Designing a minibinder for a Caldisphaera phosphoesterase

A lysine on one strand of a Caldisphaera phosphoesterase offers its positive charge beside a pair of serines. A helical minibinder of 64 residues is modelled against this patch and the neighbouring strands.

Target sequence: MNLMILGVISDTHDNLINLNKIINEMKKYNVDMLIHLGDFVSPFTLKKIGEELNNIKIYAVYGNNDGDKLYLKKIANEYKIVLEEQPLILKIDEHKLFIFHGYNSSEETVEIAKSIAKSKIYSAVFFGHTHKPYLDFINGILILNPGDASGILNRPTFALIKYPSFSPKIIYME

Starting binder: SAEEQAEVVMEELREQGFELDPAFEEVIVAMVRDAMEAAEGSPNDIFSMEEAFERLVEVLERRQ

Predicted complex (target, then binder):
């Protein structure tokens, strides 16, 4: 298997200043693949991501605040970004990653993520929505929320994952 | 050698009072291996032994 660094971000909420800082950090670490867990919110944010990271594969799901879905999809297609309704099942080699934004409350979202991990089908479960970083393992399966890239209530955060080990790191900006 | 360092990390975690199940021990081995590989010559690697230990402690504290 090829070694890679996966970048995982969520809930950017059009904070382009914090997004720029996070993009620069990901470039510093030579991120090979980006996964965005939703709540961009505008097509301009997605366009920025596609322009700045045009040399890597980008996978994303819609979040509950992503209202301009048709324009977001148009931008995604223009930059060869895979953008889908949740959930997205990403297959890399023999690994399956379960990727979603969230459903209903923060508490329900965490419980769904734990239940998916308990199925043992997936190597990792990534979720957003709660705006809080979350890191755990169930039966060796990584469960991760990269936290809130926007930094509205807390410090902006994102995650880096070493592949194929799935060793995680939450990066707290500033 | 990664296995030897992982045993040192596991002993330290047990001394701090944490219980380690076999699946989590495999997570520890993987994270320690990544940290050792970073120390061997990647100036841009995102992991260190100190960071690995801190992340492992954070996960274990959440489980309590």
């Amino acid at each position: 298997m090829n070694l890679m660094i996966l970048g995982v971000i969520s809930d950017t909420h059009d904070n382009l200043i914090n997004l720029n800082k996070i993009i620069n950090e990901m470039k510093k670490y030579n991120v090979d693949m980006l996964i965005h867990l939703g709540d961009f919110v505008s097509p301009f944010t997605l366009k920025k991501i596609g322009e700045e990271l045009n040399n890597i594969k980008i996978y994303a799901v819609y979040g509950n605040n992503d209202g301009d879905k048709l324009y977001l999809k148009k931008i995604a297609n223009e930059y060869k970004i895979v953008l889908e309704e949740q959930p997205l099942i990403l297959k890399i080699d023999e690994h399956k990653l379960f990727i979603f934004h969230g459903y209903n409350s923060s508490e329900e979202t965490v419980e769904i993520a734990k239940s998916i991990a308990k199925s043992k089908i997936y190597s990792a479960v990534f979720f957003g929505h709660t705006h809080k970083p979350y890191l755990d393992f169930i039966n060796g399966i990584l469960i991760l929320n990269p936290g809130d890239a926007s930094g509205i209530l807390n410090r902006p955060t994102f995650a880096l994952i070493k592949y194929p080990s799935f060793s995680p790191k939450i990066i707290y900006m500033e | 050698s990664a296995e030897e360092q992982a045993e040192v990390v596991m002993e330290e975690l047990r001394e701090q009072g944490f219980e380690l199940d076999p699946a989590f021990e495999e997570v520890i081995v993987a994270m320690v291996r990544d940290a050792m590989e970073a120390a061997e010559g990647s100036p841009n690697d995102i992991f260190s032994m100190e960071e690995a230990f801190e992340r492992l402690v954070e996960v274990l504290e959440r489980r309590q």

Structures and outcomes alike are computed, and nothing here is measured in a lab. Each design is built on, and compared with, the best so far, called the working design. Substitutions always refer to the binder.

Consider A23M/F24Y in helix 2, where A23 rests against target N139 and F24 against target F137. Does it raise, lower, or preserve binding?

Prediction: it lowers binding sharply, leaving no reliable bound structure. Added bulk or the tyrosine hydroxyl may disturb a close fit, but the two substitutions cannot be separated.

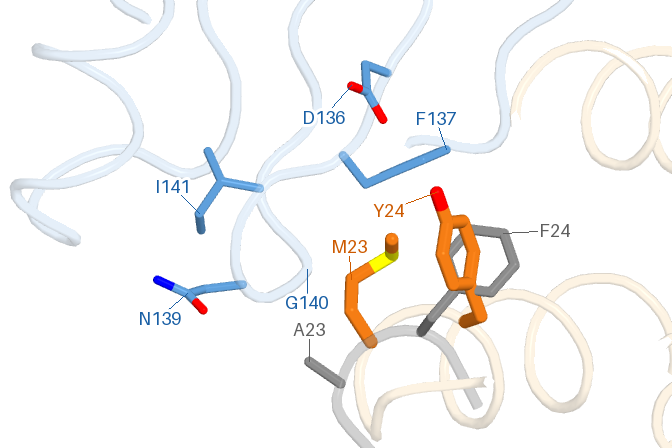
A23M/F24Y overlaid on the earlier pose near target F137 and N139, with old side chains gray, new ones orange and target residues blue. Only one of the repeated predictions is pictured each time, with dashes for its possible hydrogen bonds; only those that persist from model to model count as bonds in the text.

R55 in helix 3 only grazes target P168. Give me a call on R55H: keep, cut, or indifferent?

Prediction: keep; binding improves, and this becomes the working design. H55 lies against target L135, and binder I46 gains contact with target K162. A shorter, mostly neutral side chain probably suits a surface bearing the positive K169.

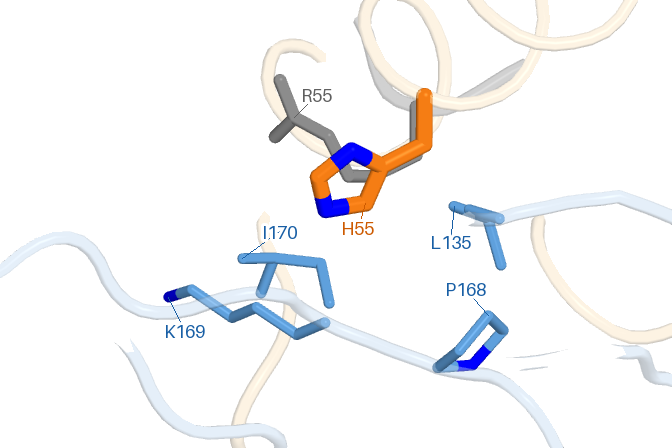
R55H with target L135, P168 and K169.

A2 in helix 1 makes no lasting contact with the target. Does A2V strengthen binding?

Prediction: no, binding stays about the same, and A2 remains. Valine is also away from the interface. Binder M31, I46 and F47 lose contact with target S167, Y29 and P168 respectively, at no apparent cost.

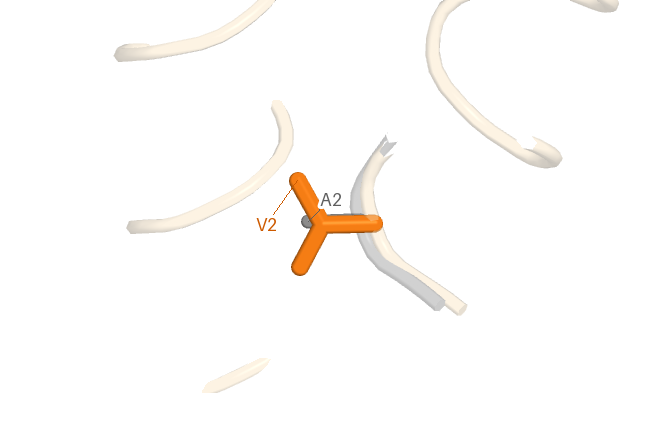
A2V, with no target residue close enough to draw.

D34 in helix 2 touches target K162 and hydrogen-bonds to S165 and S167, while V59 in helix 3 meets target L135, D136 and F137. Consider D34E/V59I. Does binding rise, fall, or hold?

Prediction: it falls steeply, and no dependable complex emerges. Glutamate may carry its carboxylate past the serines, though this design alone cannot clear the isoleucine.

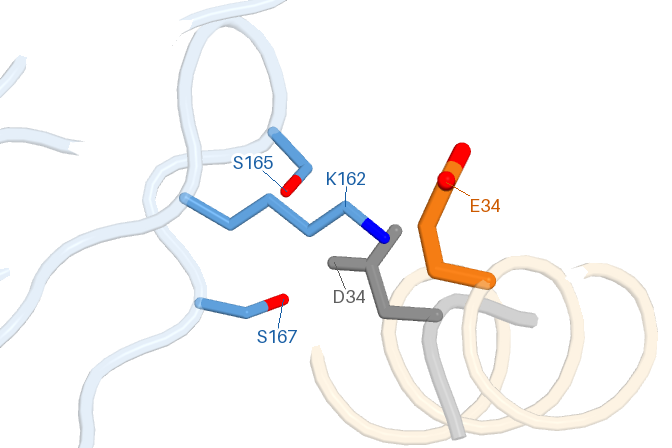
D34E overlaid on the earlier pose with target K162, S165 and S167.

D34N alters only the aspartate facing target K162 and the serines. Keep, cut, or indifferent?

Prediction: cut; binding is much worse, and the binder's placement becomes uncertain. Asparagine has nearly the same shape but no charge, which suggests that the carboxylate itself matters.

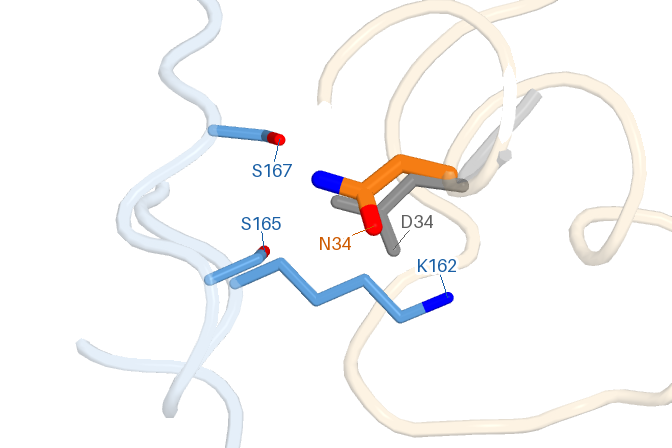
D34N overlaid on the earlier pose with target K162, S165 and S167.

Does V59T, replacing the valine against target L135, D136 and F137, strengthen binding?

Prediction: no, binding gets weaker, and V59 stays. Threonine holds on to D136 alone, probably because a hydroxyl is a poor partner for leucine and phenylalanine. The contacts lost with A2V disappear here too, so they are a less likely cause.

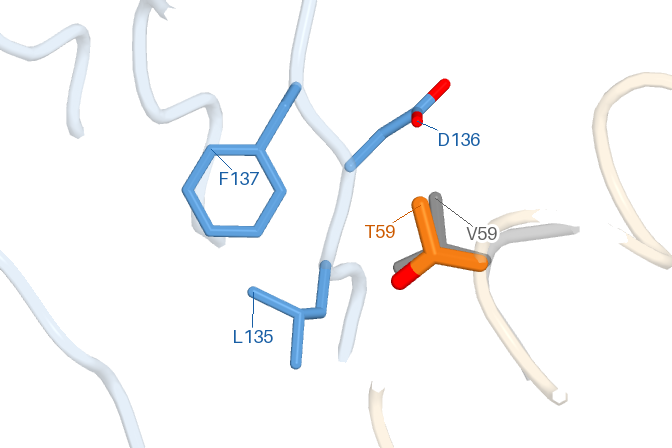
V59T with target L135, D136 and F137.

E51 in helix 3 forms a salt bridge with target K169. Consider E51Y. Does it raise, lower, or preserve binding?

Prediction: it lowers binding greatly, with no trustworthy pose. Tyrosine is bulky and uncharged, and losing the charge pair is a plausible cause.

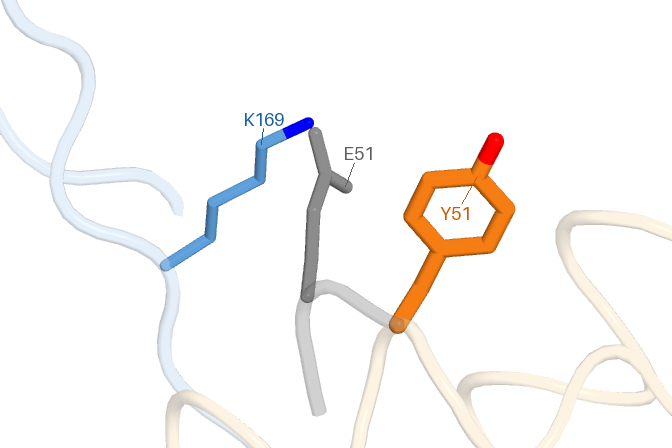
E51Y overlaid on the earlier pose with target K169.

What is your call on E51L, which puts leucine in place of that same partner of target K169: keep, cut, or indifferent?

Prediction: cut; binding is far worse, again without a settled complex. Since aromatic and aliphatic replacements fare alike, the negative charge is probably what counts.

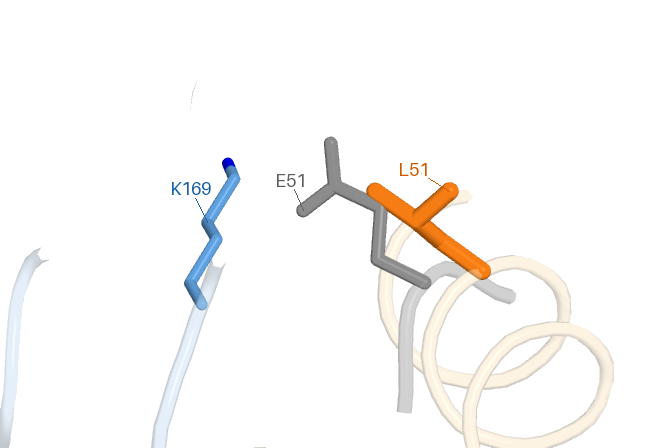
E51L overlaid on the earlier pose with target K169.

D45, in the loop before helix 3, forms a salt bridge with target K162. R62 in helix 3 leans on target Y134 and hydrogen-bonds to the L135 backbone. Does D45S/R62Q strengthen binding?

Prediction: yes, it strengthens binding, and both substitutions enter the working design. S45 only brushes target Y29 and K162, while Q62 keeps arginine's contacts. Binder H55 now reaches target K169 and hydrogen-bonds to the I170 backbone, and binder I46 leaves Y29. The binder may seat itself better, but neither substitution can be credited alone.

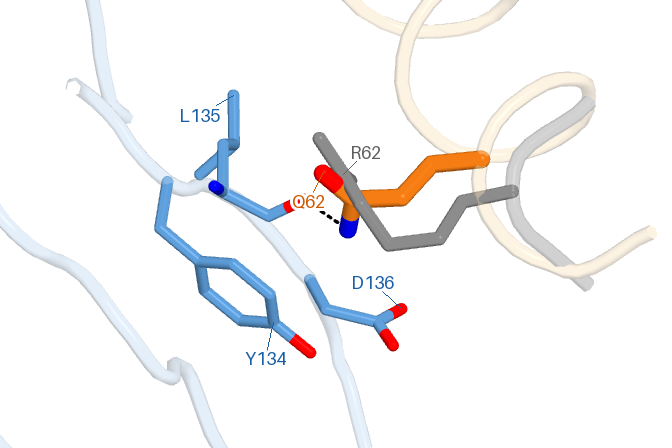
R62Q with target Y134, L135 and D136.

In the working design, E37 in helix 2 forms a salt bridge with target K162. Consider E37T. Does binding rise, fall, or hold?

Prediction: it falls, and E37 stays. Threonine scarcely reaches the lysine. The lost charge pair may contribute, as may threonine's modest fit to a helix.

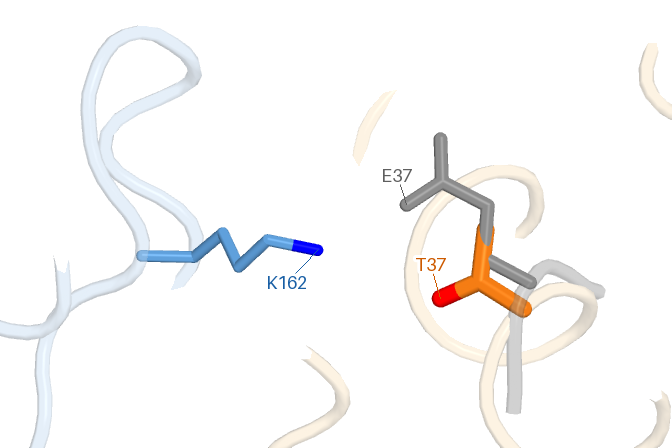
E37T with target K162.

D34 now forms a salt bridge with target K162 alongside its hydrogen bonds to S165 and S167. Give me a call on D34T: keep, cut, or indifferent?

Prediction: cut; binding worsens drastically, and no credible pose remains. A neutral hydroxyl presumably cannot serve the lysine and the serines as a carboxylate does.

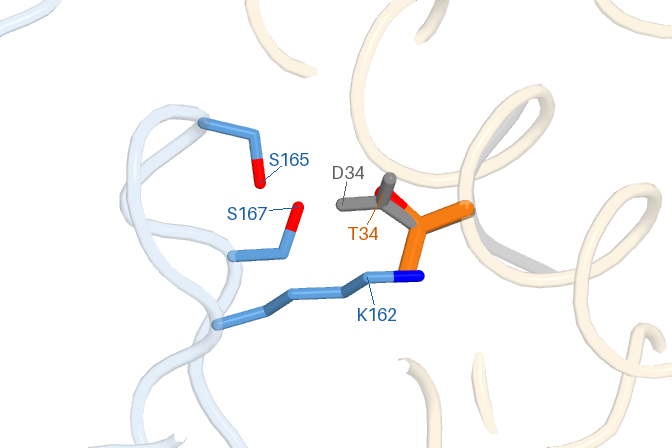
D34T overlaid on the earlier pose with target K162, S165 and S167.

Does E37H, replacing the glutamate paired with target K162, strengthen binding?

Prediction: no, binding gets weaker. Histidine finds no stable target contact and, like threonine, offers the lysine no negative charge, which may explain part of the drop.

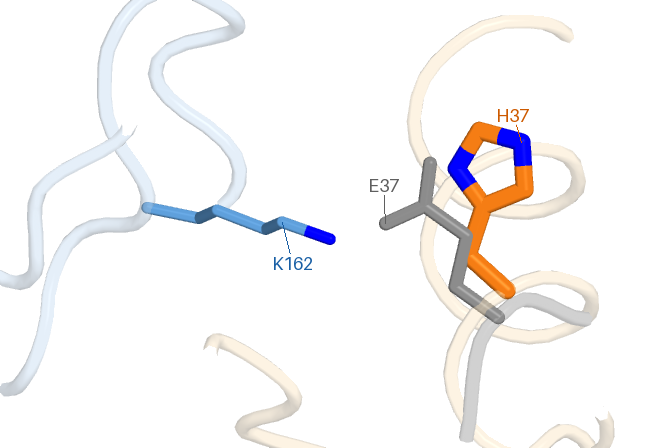
E37H with target K162.

Consider D34E/Q62R, which lengthens the acid facing target K162, S165 and S167 and restores arginine where glutamine meets target Y134 and the L135 backbone. Does it raise, lower, or preserve binding?

Prediction: it lowers binding sharply, leaving the complex unresolved. Arginine was compatible with earlier poses, so suspicion falls on the longer acid, although D34E is not tested alone.

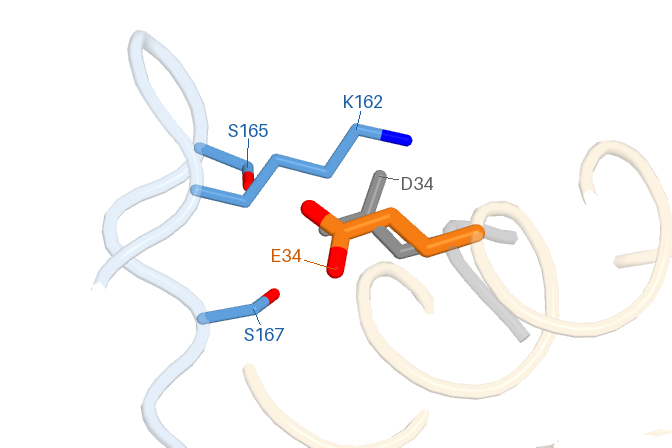
D34E overlaid on the earlier pose with target K162, S165 and S167.

H55 touches target L135 and K169 and hydrogen-bonds to the I170 backbone. Is H55I a keep, a cut, or indifferent?

Prediction: keep; binding improves, and I55 joins the working design. Isoleucine retains only the K169 contact, and binder V59 loses target F137, so the contacts do not explain the gain. A nonpolar side chain may simply sit well along the lysine's hydrocarbon stem.

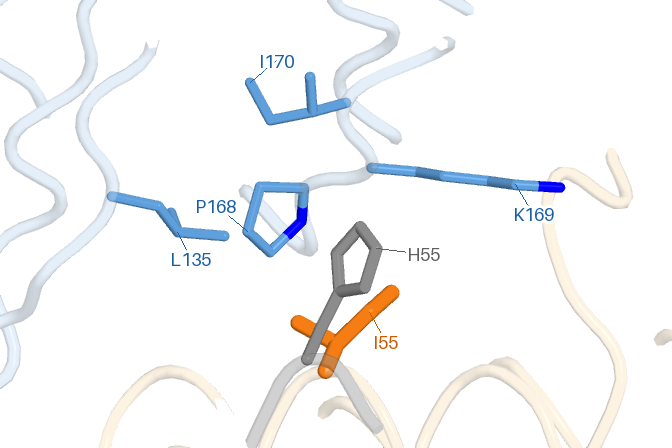
H55I with target L135, P168, K169 and I170.

E37 pairs with target K162, and V59 now touches target L135 and D136. Does E37A/V59I strengthen binding?

Prediction: no, binding stays about the same, and neither substitution is kept. A37 has no lasting target contact, I59 reaches target F137, and binder V27 loses target G140. Isoleucine may offset the missing salt bridge, or helix-friendly alanine may cost less than threonine or histidine.

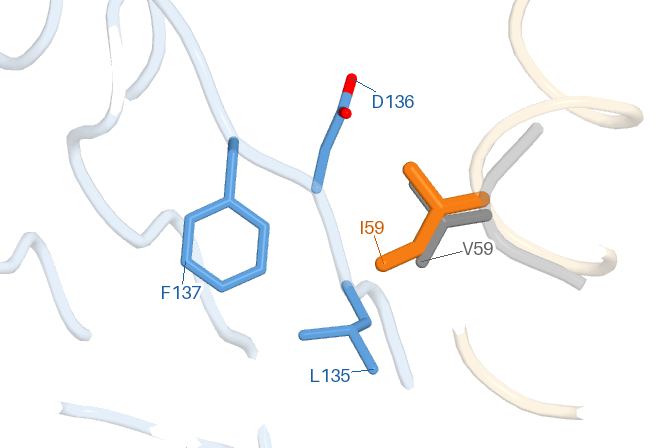
V59I with target L135, D136 and F137.

A30 in helix 2 skims target S165 and S167, while V59 rests on target L135 and D136. Consider A30P/V59I. Does binding rise, fall, or hold?

Prediction: it holds about level, and the working design is unchanged. P30 skims the same serines, while binder I59 and M31 both gain target F137. Proline usually strains a helix, so a cost may be masked. Isoleucine's tolerance here further implicates D34E in the D34E/V59I result.

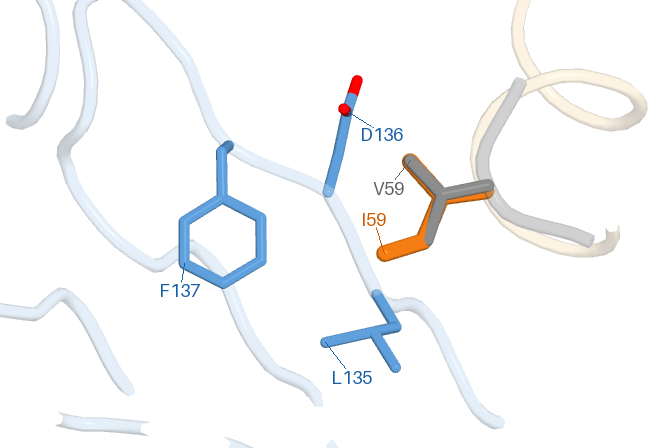
V59I with target L135, D136 and F137.

The best design overall is the one made by H55I, differing from the start by D45S/R55I/R62Q. It is predicted to bind far better than the starting binder, with a confidently modelled interface.

Final binder: SAEEQAEVVMEELREQGFELDPAFEEVIVAMVRDAMEAAEGSPNSIFSMEEAFEILVEVLEQRQ

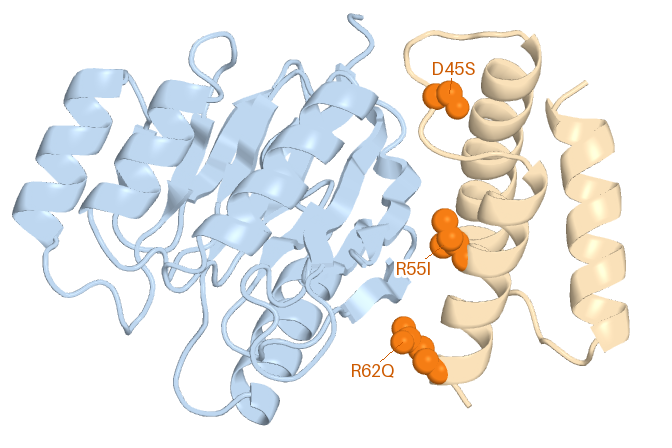
The whole final complex, with the target pale blue, the binder pale orange and side chains that differ from the start as orange spheres.

The predictions favor acids facing the target's lysines. Binder position 34 wants aspartate, whose short reach and charge appear to suit target K162, S165 and S167. Position 51 wants glutamate opposite target K169. Glutamate at 37 is preferred to threonine or histidine, though alanine is tolerated alongside V59I. The binder's salt bridge from D45 is dispensable, at least alongside R62Q.

Around these charges, the models favor nonpolar side chains: isoleucine at binder position 55 against target K169, and valine, or apparently isoleucine, at 59 beside target L135. Glutamine at 62 suffices to bond with the L135 backbone. Binder A23, F24 and V27 cover the target from F137 to G140, while M31, I46 and F47 line the stretch around P168, and R63 pairs with target D136. None of these is varied alone, so their individual importance is unknown.

The predictions argue against neutralizing or lengthening binder D34, removing the charge of E51, placing polar threonine at 59, and enlarging positions 23 and 24 together.